# Tuning a minibinder against uridine kinase

The target is uridine kinase from Marinomonas.

Target sequence, possibly one domain of the protein: MASIVVFPISLSAQEEVELGTKPEPVYAKSAELFGLLINDLSQEEFERHLKNMGMSPYPSYQADTANYSLGEKGILGIRQISVQYNNYNFVKRIELHGVVENVRKRSSLGNLLSKKYGPPMAGFVREGFGRAQWRFEDGTLVELHNTTYDVTVSYRDLIPKRKSVSGEINVQALKDSL

Starting binder: MSSSERLARNLRAIFPEASDEIIQRFVDVLEEEARAEDGSEEAAEDFVRRRKMTLARLRLLASLIGDALGPN

Predicted structure:
Amino acid sequence: MASIVVFPISLSAQEEVELGTKPEPVYAKSAELFGLLINDLSQEEFERHLKNMGMSPYPSYQADTANYSLGEKGILGIRQISVQYNNYNFVKRIELHGVVENVRKRSSLGNLLSKKYGPPMAGFVREGFGRAQWRFEDGTLVELHNTTYDVTVSYRDLIPKRKSVSGEINVQALKDSL
Amino acid sequence: MSSSERLARNLRAIFPEASDEIIQRFVDVLEEEARAEDGSEEAAEDFVRRRKMTLARLRLLASLIGDALGPN
């Protein structure tokens, strides 16, 4: 009933780049996952967010890492999320991981990330294979790495916050040490 | 109503703040994934139902597309 599927006037803007500036798609300017900016993302906030989405962690051999399952089939080949926190309990790295089943699935992730973040600043993904990076001014980074067997999307905070969420150095303990 | 239109309607119920553009991108991705598995665009809604798609998986897809959920 609705004439909704308005022809997305198509993304053909790329064919007309040379003739003057048509508005380019607005690209994300920071690493973002689940609606949260990765920059200065606290462990408490991220874990609460995942719990509200119905996700619970399962054990990891790496002490600073929490793992979450997206089920045996996952989505777009992604079946697992690994989160690593720094010593101040801020997100340092989030890794989406999956087993690649075919070239279309490998290509789909690259296409989605390029639509969201624009052309990668380093590398490329061609025919579902390769490594590409998007770097942002806030010191965050997104990386896609497709191999023959695996797909990995990494979100990193390269300059993570160093103060605790509670905010203050224990002034009394410092005084006592003098 | 086509299977694509039903899928779009279902996705709007799950993501009511998503723009029409975002919903269409959801549909395109899910139909392509269904096509990669069984070669049928009309299977996308059934594909989602058969895999018992969880809310977490749909929210991950929304994030990869370009989060359309607003500041929730």
């Amino acid at each position: 009933m609705a004439s909704i599927v308005v022809f997305p006037i198509s993304l053909s803007a790329q064919e007309e780049v040379e003739l003057g500036t048509k508005p380019e798609p607005v690209y994300a300017k920071s690493a973002e996952l689940f609606g949260l900016l990765i920059n200065d993302l606290s462990q408490e906030e991220f874990e609460r967010h995942l719990k509200n989405m119905g996700m619970s962690p399962y054990p990891s051999y790496q002490a600073d890492t929490a793992n979450y399952s997206l089920g045996e089939k996952g989505i777009l080949g992604i079946r697992q999320i690994s989160v690593q926190y720094n010593n101040y309990n801020f997100v340092k790295r989030i890794e989406l991981h999956g087993v690649v089943e075919n070239v279309r699935k490998r290509s789909s992730l690259g296409n989605l990330l390029s639509k969201k973040y624009g052309p990668p600043m380093a590398g490329f993904v061609r025919e579902g294979f390769g490594r590409a990076q998007w770097r942002f001014e806030d010191g965050t980074l997104v990386e896609l790495h497709n191999t023959t067997y695996d797909v990995t999307v990494s979100y990193r905070d390269l300059i993570p916050k160093r103060k605790s969420v509670s905010g203050e150095i224990n002034v009394q303990a410092l005084k006592d040490s003098l | 109503m086509s299977s694509s239109e039903r899928l779009a309607r279902n996705l709007r119920a799950i993501f009511p703040e998503a723009s029409d553009e975002i919903i269409q991108r959801f549909v395109d991705v899910l139909e392509e994934e269904a096509r990669a598995e069984d070669g049928s665009e009309e299977a996308a809604e059934d594909f989602v139902r058969r895999r018992k798609m969880t809310l977490a998986r749909l929210r991950l897809l929304a994030s990869l597309i370009g989060d359309a959920l607003g500041p929730n």

All the structures and binding effects described here come from computational prediction, not from experiment.

1. Problem: What does E32→R, a charge reversal in the binder's second helix, do? Solution: Predicted binding is about the same, so the starting design stays. Binder E32 forms a salt bridge with target R104, whereas arginine only grazes target S108. The pose shifts, and binder S63 gains a hydrogen bond to the target's own E32. Either the salt bridge is worth little or the adjustment makes up for it.

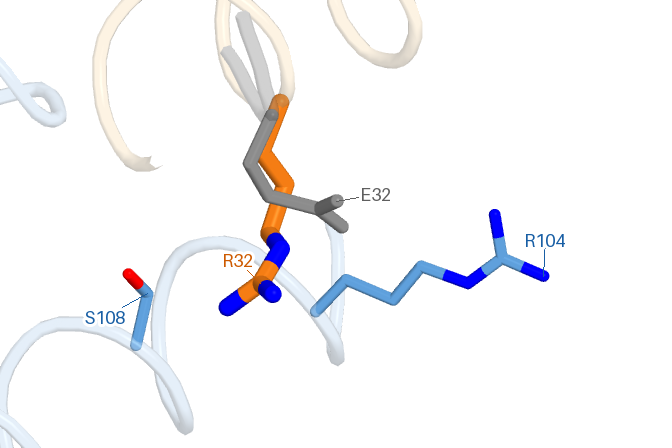
Binder E32→R near target R104 and S108, with the old side chain in gray, the new one in orange and target residues in blue. Throughout, dashed lines are the polar contacts of just the one model drawn; a bond that most other predictions lack is treated as absent in the text.

2. Problem: How does the binder take A56→E in helix 4 together with D67→L in the following loop? Solution: The variant comes out behind in the prediction and is dropped. Binder A56 rests against target M55, while D67 brushes target E32 and K116. The variant cannot be placed reliably, so its contacts are unknown. A charge beside greasy methionine could be costly, as could leucine among charged residues, but neither mutation is tested alone.

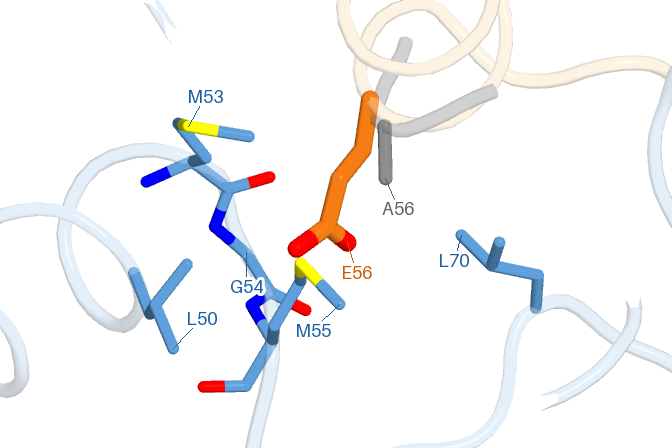
A56→E laid onto the earlier pose, with target L50, M53, G54, M55 and L70.

3. Problem: What about E37→D, in the loop after helix 2, paired with A56→V? Solution: The prediction is essentially a tie, and neither is kept. The shorter acid preserves the salt bridge to target K105, and valine still leans on target M55. As the pose shifts, binder A36 and R59 pick up target N102 and F34 respectively, while binder M53 loses target I75. Both mutations preserve their position's chemistry, which may be why they are tolerated.

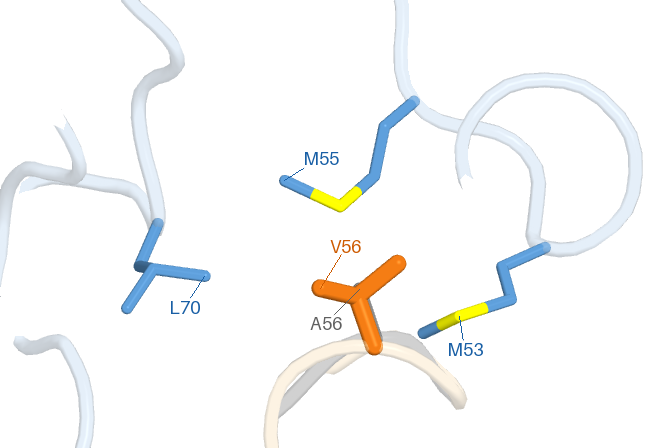
A56→V beside target M53, M55 and L70.

4. Problem: Does shortening an acid with E32→D matter? Solution: Predicted binding hardly moves, and the starting design remains. Aspartate still pairs with target R104. In a shifted pose, binder R59 meets target F34 and binder L60 reaches target L96, but binder E33 stops pressing against target L76. The gains and the loss may roughly cancel.

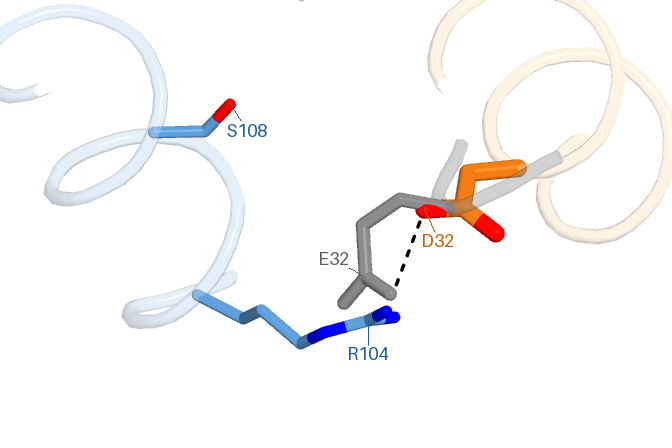
E32→D with target R104 and S108.

5. Problem: What follows from S63→Y in helix 4? Solution: This variant is predicted to bind much more weakly and is discarded. The small serine nestles against target L33, hydrogen-bonds to the backbone of target F34, and uses its own backbone to bond with target K116. With tyrosine, no dependable pose emerges. Its hydroxyl sits at the far end of a large ring, so it probably can neither fit this space nor replace serine's short-range bond.

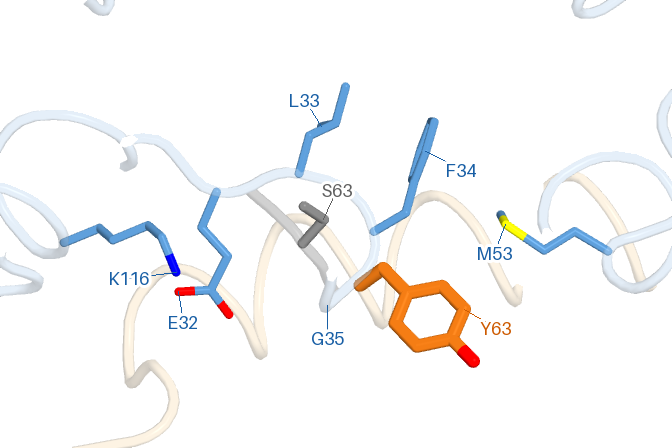
S63→Y among target E32, L33, F34, G35, M53 and K116.

6. Problem: How does a nonpolar residue fare at position 32, with E32→V? Solution: It comes out level in the prediction and is not adopted. The salt bridge to target R104 gives way to a glancing touch on target S108, and the shifted pose brings binder R59 to target F34 and binder L60 to target L96. With acidic, basic and nonpolar residues all faring alike, this position appears to contribute little.

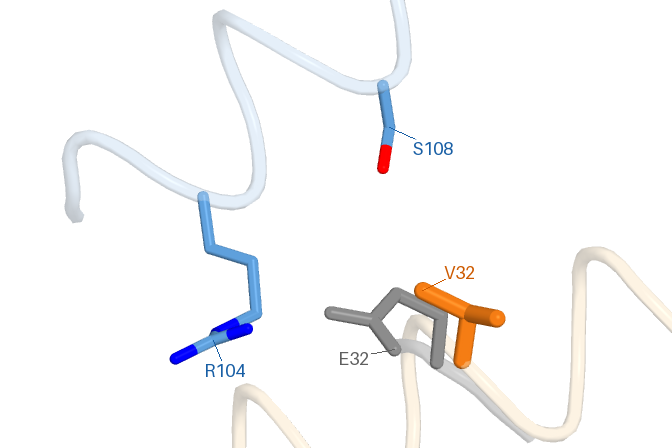
E32→V near target R104 and S108.

7. Problem: What happens when L60→I swaps one isomer for another in helix 4? Solution: The mutation is predicted to destabilize the complex severely, so leucine stays. Binder L60 fits against a hydrophobic cluster of target F34, I75 and I78, and the isoleucine variant yields no trustworthy arrangement. Isoleucine is just as greasy but branches closer to the backbone, which suggests that shape matters here.

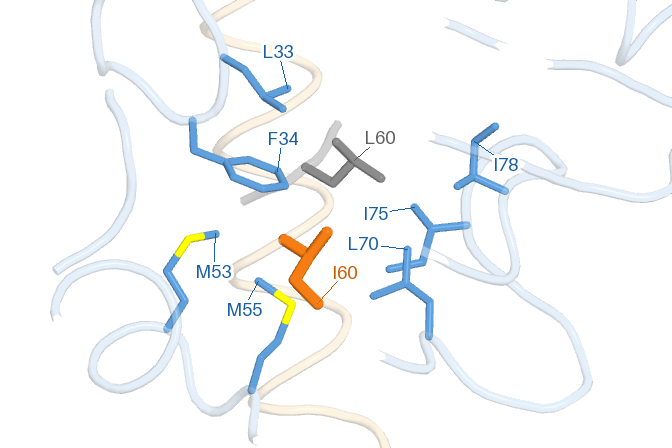
L60→I among target L33, F34, M53, M55, L70, I75 and I78.

8. Problem: And an aromatic ring at the same position, L60→F? Solution: Predicted binding is weaker, and the mutation is set aside. Leucine's contacts with target F34, I75 and I78 again give way to an uncertain pose. Since both a differently branched and a larger hydrophobic residue fall behind, the cluster seems to suit leucine's particular outline.

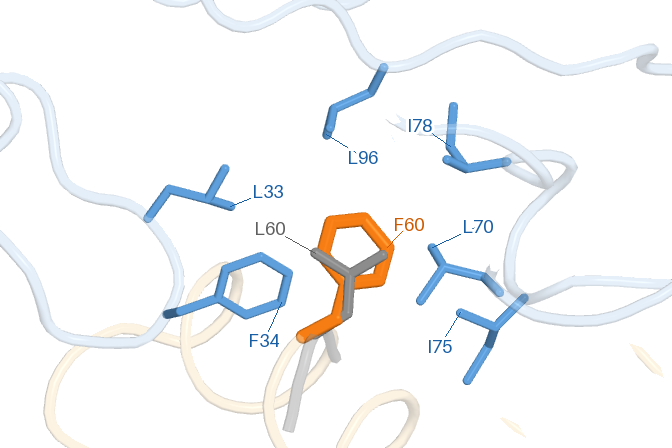
L60→F among target L33, F34, L70, I75, I78 and L96.

9. Problem: What is the effect of R57→Q, also in helix 4? Solution: The variant is predicted to bind more tightly and becomes the best design so far. Arginine lies along target L70, G74 and I75. Glutamine keeps the latter two contacts and hydrogen-bonds to the backbone of target L70. The pose shifts, costing binder E33 its hydrogen bond to the backbone of target L76. A shorter, neutral amide plausibly suits this loop by satisfying a backbone group without bringing a charge against nonpolar residues.

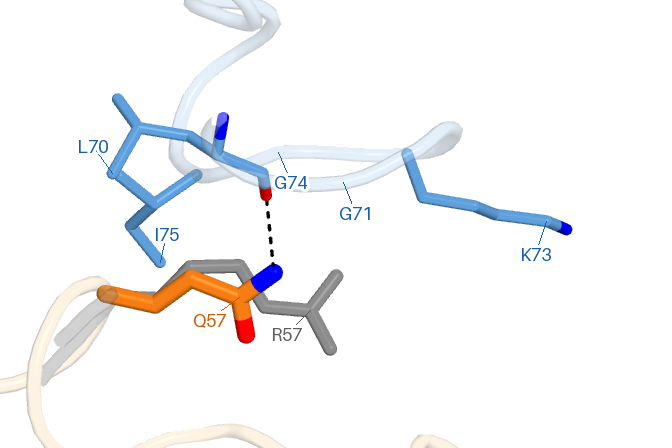
R57→Q beside target L70, G71, K73, G74 and I75.

10. Problem: Building on Q57, how do D46→A in helix 3 and R59→Y in helix 4 perform? Solution: Together they are predicted to stabilize the complex, and both are carried forward. Position 46 has no lasting target contact before or after. Binder R59 touches target M53, while tyrosine covers both that methionine and target F34, although binder L61 loses target L76. An aromatic ring suits those nonpolar partners, but alanine also favors helices, and the credit cannot be divided.

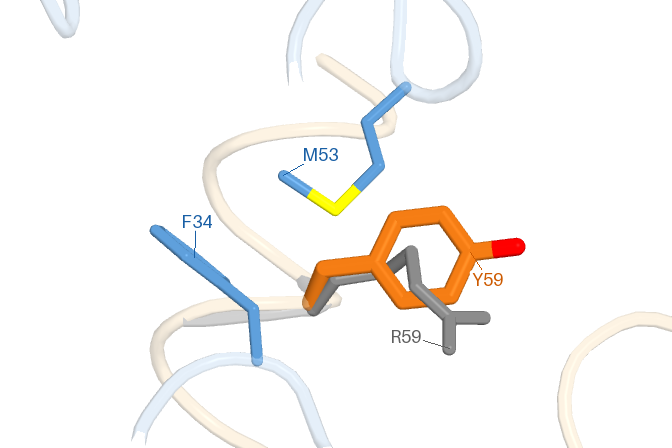
R59→Y with target F34 and M53.

11. Problem: What does removing a charge from helix 2 with R25→Q do? Solution: Predicted binding is little changed, so the best design so far keeps its arginine. Binder R25 sits close to target K115, another positive charge. Glutamine lies against that lysine without the repulsion, and binder L69 gains contact with target F34. The like charges apparently cost little, perhaps because both side chains are long and flexible.

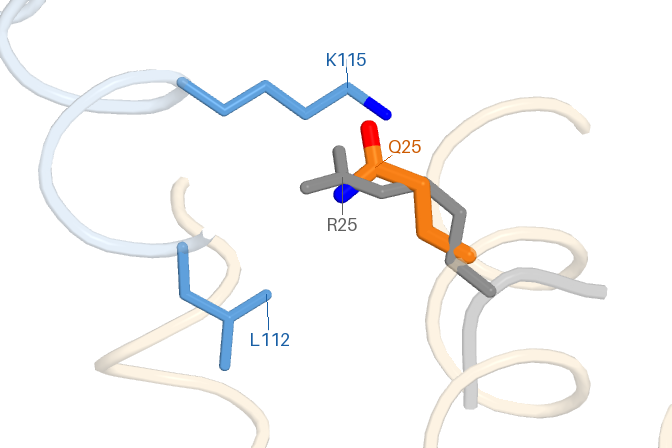
R25→Q near target L112 and K115.

12. Problem: What comes of A68→G in the binder's C-terminal loop? Solution: It comes out ahead in the prediction and joins the best design so far. Alanine makes no consistent target contact, whereas the glycine backbone hydrogen-bonds to target E32. The pose shifts: binder G66 bonds through its backbone to target K116, binder L60 reaches target L96, and binder L61 regains target L76. Glycine allows backbone angles that are difficult for alanine, which may let the tail settle onto the target.

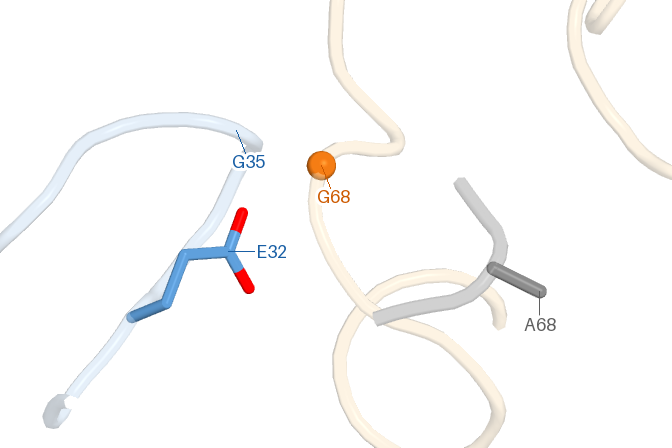
A68→G with target E32 and G35, the old binder laid onto the new pose.

13. Problem: How does I14→Q in helix 1 combine with R25→Q? Solution: The pair is predicted to bind far more weakly and is not kept. Position 14 stays off the target, and position 25 loses its contact with target K115. In the shifted pose, binder E37 and R51 let go of target K73, and binder L61 leaves target L76. New contacts form with target L112 and K105, but binder R35 approaches the like-charged target R104. R25→Q was neutral in an earlier background, so suspicion falls on I14→Q, though this variant cannot separate them.

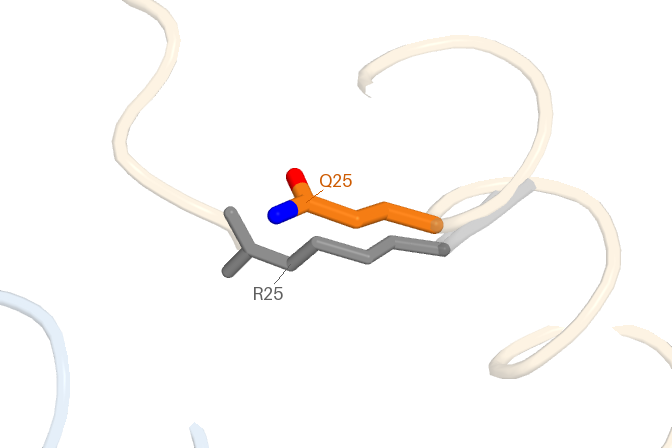
R25→Q, with the old binder laid onto the new pose and no target residue close enough to draw.

14. Problem: What does E45→I do in helix 3? Solution: The variant falls far behind in the prediction, so glutamate stays. Neither residue holds a contact with the target, yet the binder adopts a different pose. Direct contacts do not explain this result. Trading a helix-friendly charged residue for a branched, greasy one might alter the binder's own structure.

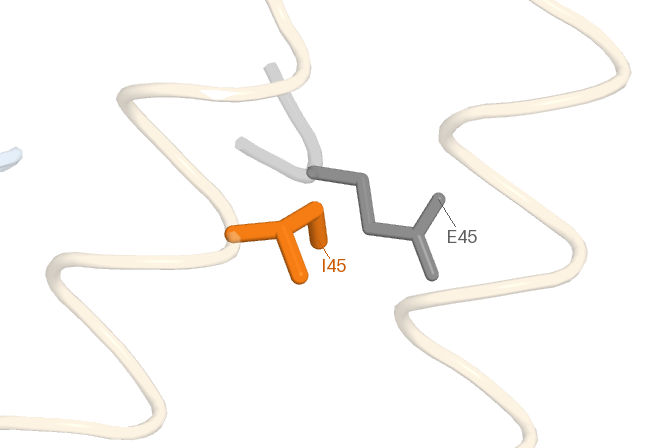
E45→I, with the old binder laid onto the new pose and no target residue within drawing range.

15. Problem: What does I14→Q do by itself? Solution: It is predicted to destabilize the complex greatly and is dropped, showing that it can cause a large loss without R25→Q. Position 14 again makes no steady target contact. The pose shifts, with binder R25 leaving target K115 and binder R51 leaving target K73, while binder E33, A36 and E37 engage target K105 or N102. Isoleucine may help hold the binder's helices together in a way that polar glutamine cannot.

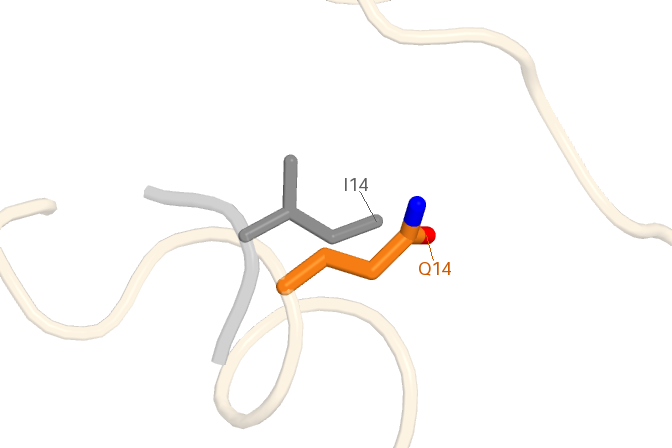
I14→Q, with the old binder laid onto the new pose and no target residue near enough to show.

16. Problem: How does L7→F, elsewhere in helix 1, turn out? Solution: The variant is predicted to bind more weakly, and leucine is retained. Neither side chain engages the target consistently. Even so, binder E37 switches its salt bridge from target K73 to K105, binder R51 loses target K73, and binder R25 no longer rests on target K115. Contacts with target L112 and N102 appear. The effect looks indirect, perhaps reflecting altered packing within the binder.

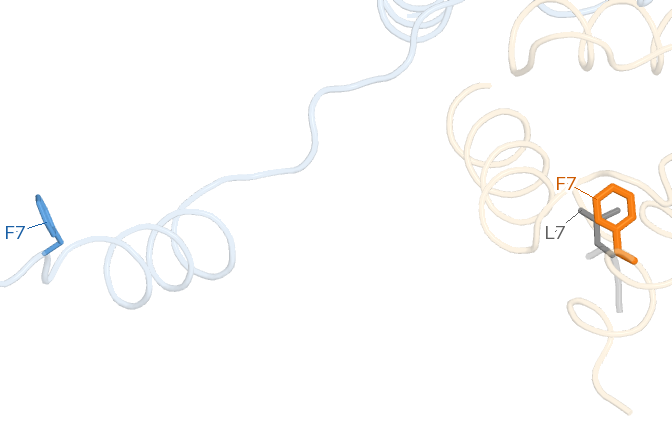
Binder L7→F, shown with the target's own F7.

17. Problem: What happens with L7→S plus G66→P in the C-terminal loop? Solution: Predicted binding is far weaker, and both are discarded. Binder L7 has no regular target partner, while the backbone of binder G66 hydrogen-bonds to target K116. The variant's placement is too uncertain to read contacts from. Proline restricts the backbone and could disrupt that bond, and serine could disturb the binder's internal packing, but their effects cannot be separated.

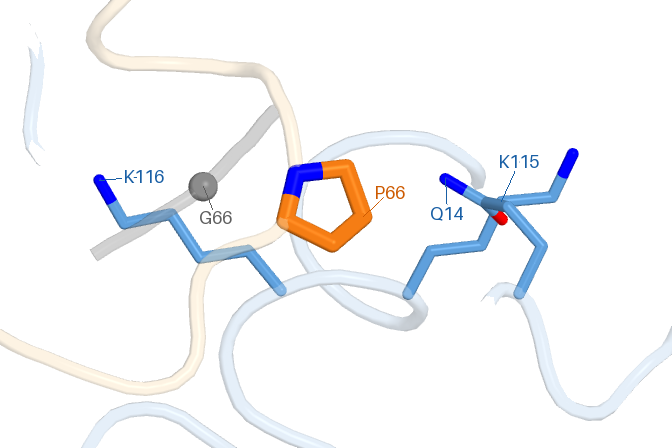
G66→P near target Q14, K115 and K116.

The best design overall is variant 12, carrying D46→A, R57→Q, R59→Y and A68→G. It comes out far ahead of the start in the prediction, with a confidently modelled interface.

Final binder: MSSSERLARNLRAIFPEASDEIIQRFVDVLEEEARAEDGSEEAAEAFVRRRKMTLAQLYLLASLIGDGLGPN

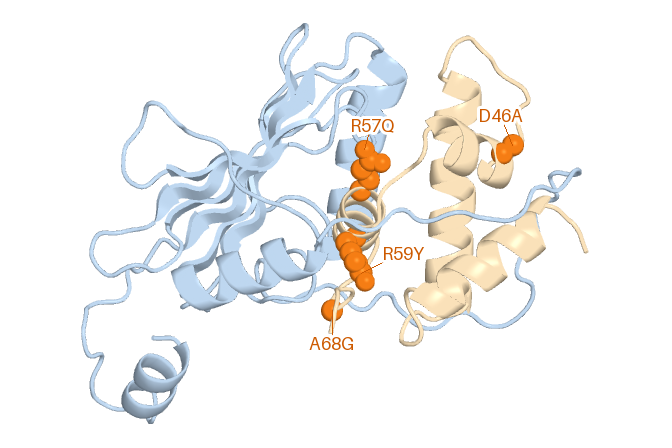
The final complex, with the target in pale blue, the binder in pale orange and the side chains that differ from the start as orange spheres.

The predictions favor a binder whose fourth helix covers the target's hydrophobic patch. Leucine is preferred at binder position 60, against target F34, I75, I78 and L96. Binder L61 and L64 extend that surface to target L76 and L109, though neither was varied. Position 59 accommodates an aromatic ring over target F34 and M53, a mutation tested only alongside D46→A, and a small nonpolar residue suits position 56 beside target M55.

Around this patch, the predictions favor hydrogen bonds involving backbone atoms: glutamine at binder position 57 for target L70, small serine at 63 for target F34, and glycines at 66 and 68 for target K116 and E32. Charge seems to matter little at binder positions 25 and 32. The predictions argue against bulk at 63, reshaping L60, and the pairs A56→E with D67→L and L7→S with G66→P. They also favor keeping binder L7, I14 and E45, where mutations weaken predicted binding even though these residues make no steady contact with the target.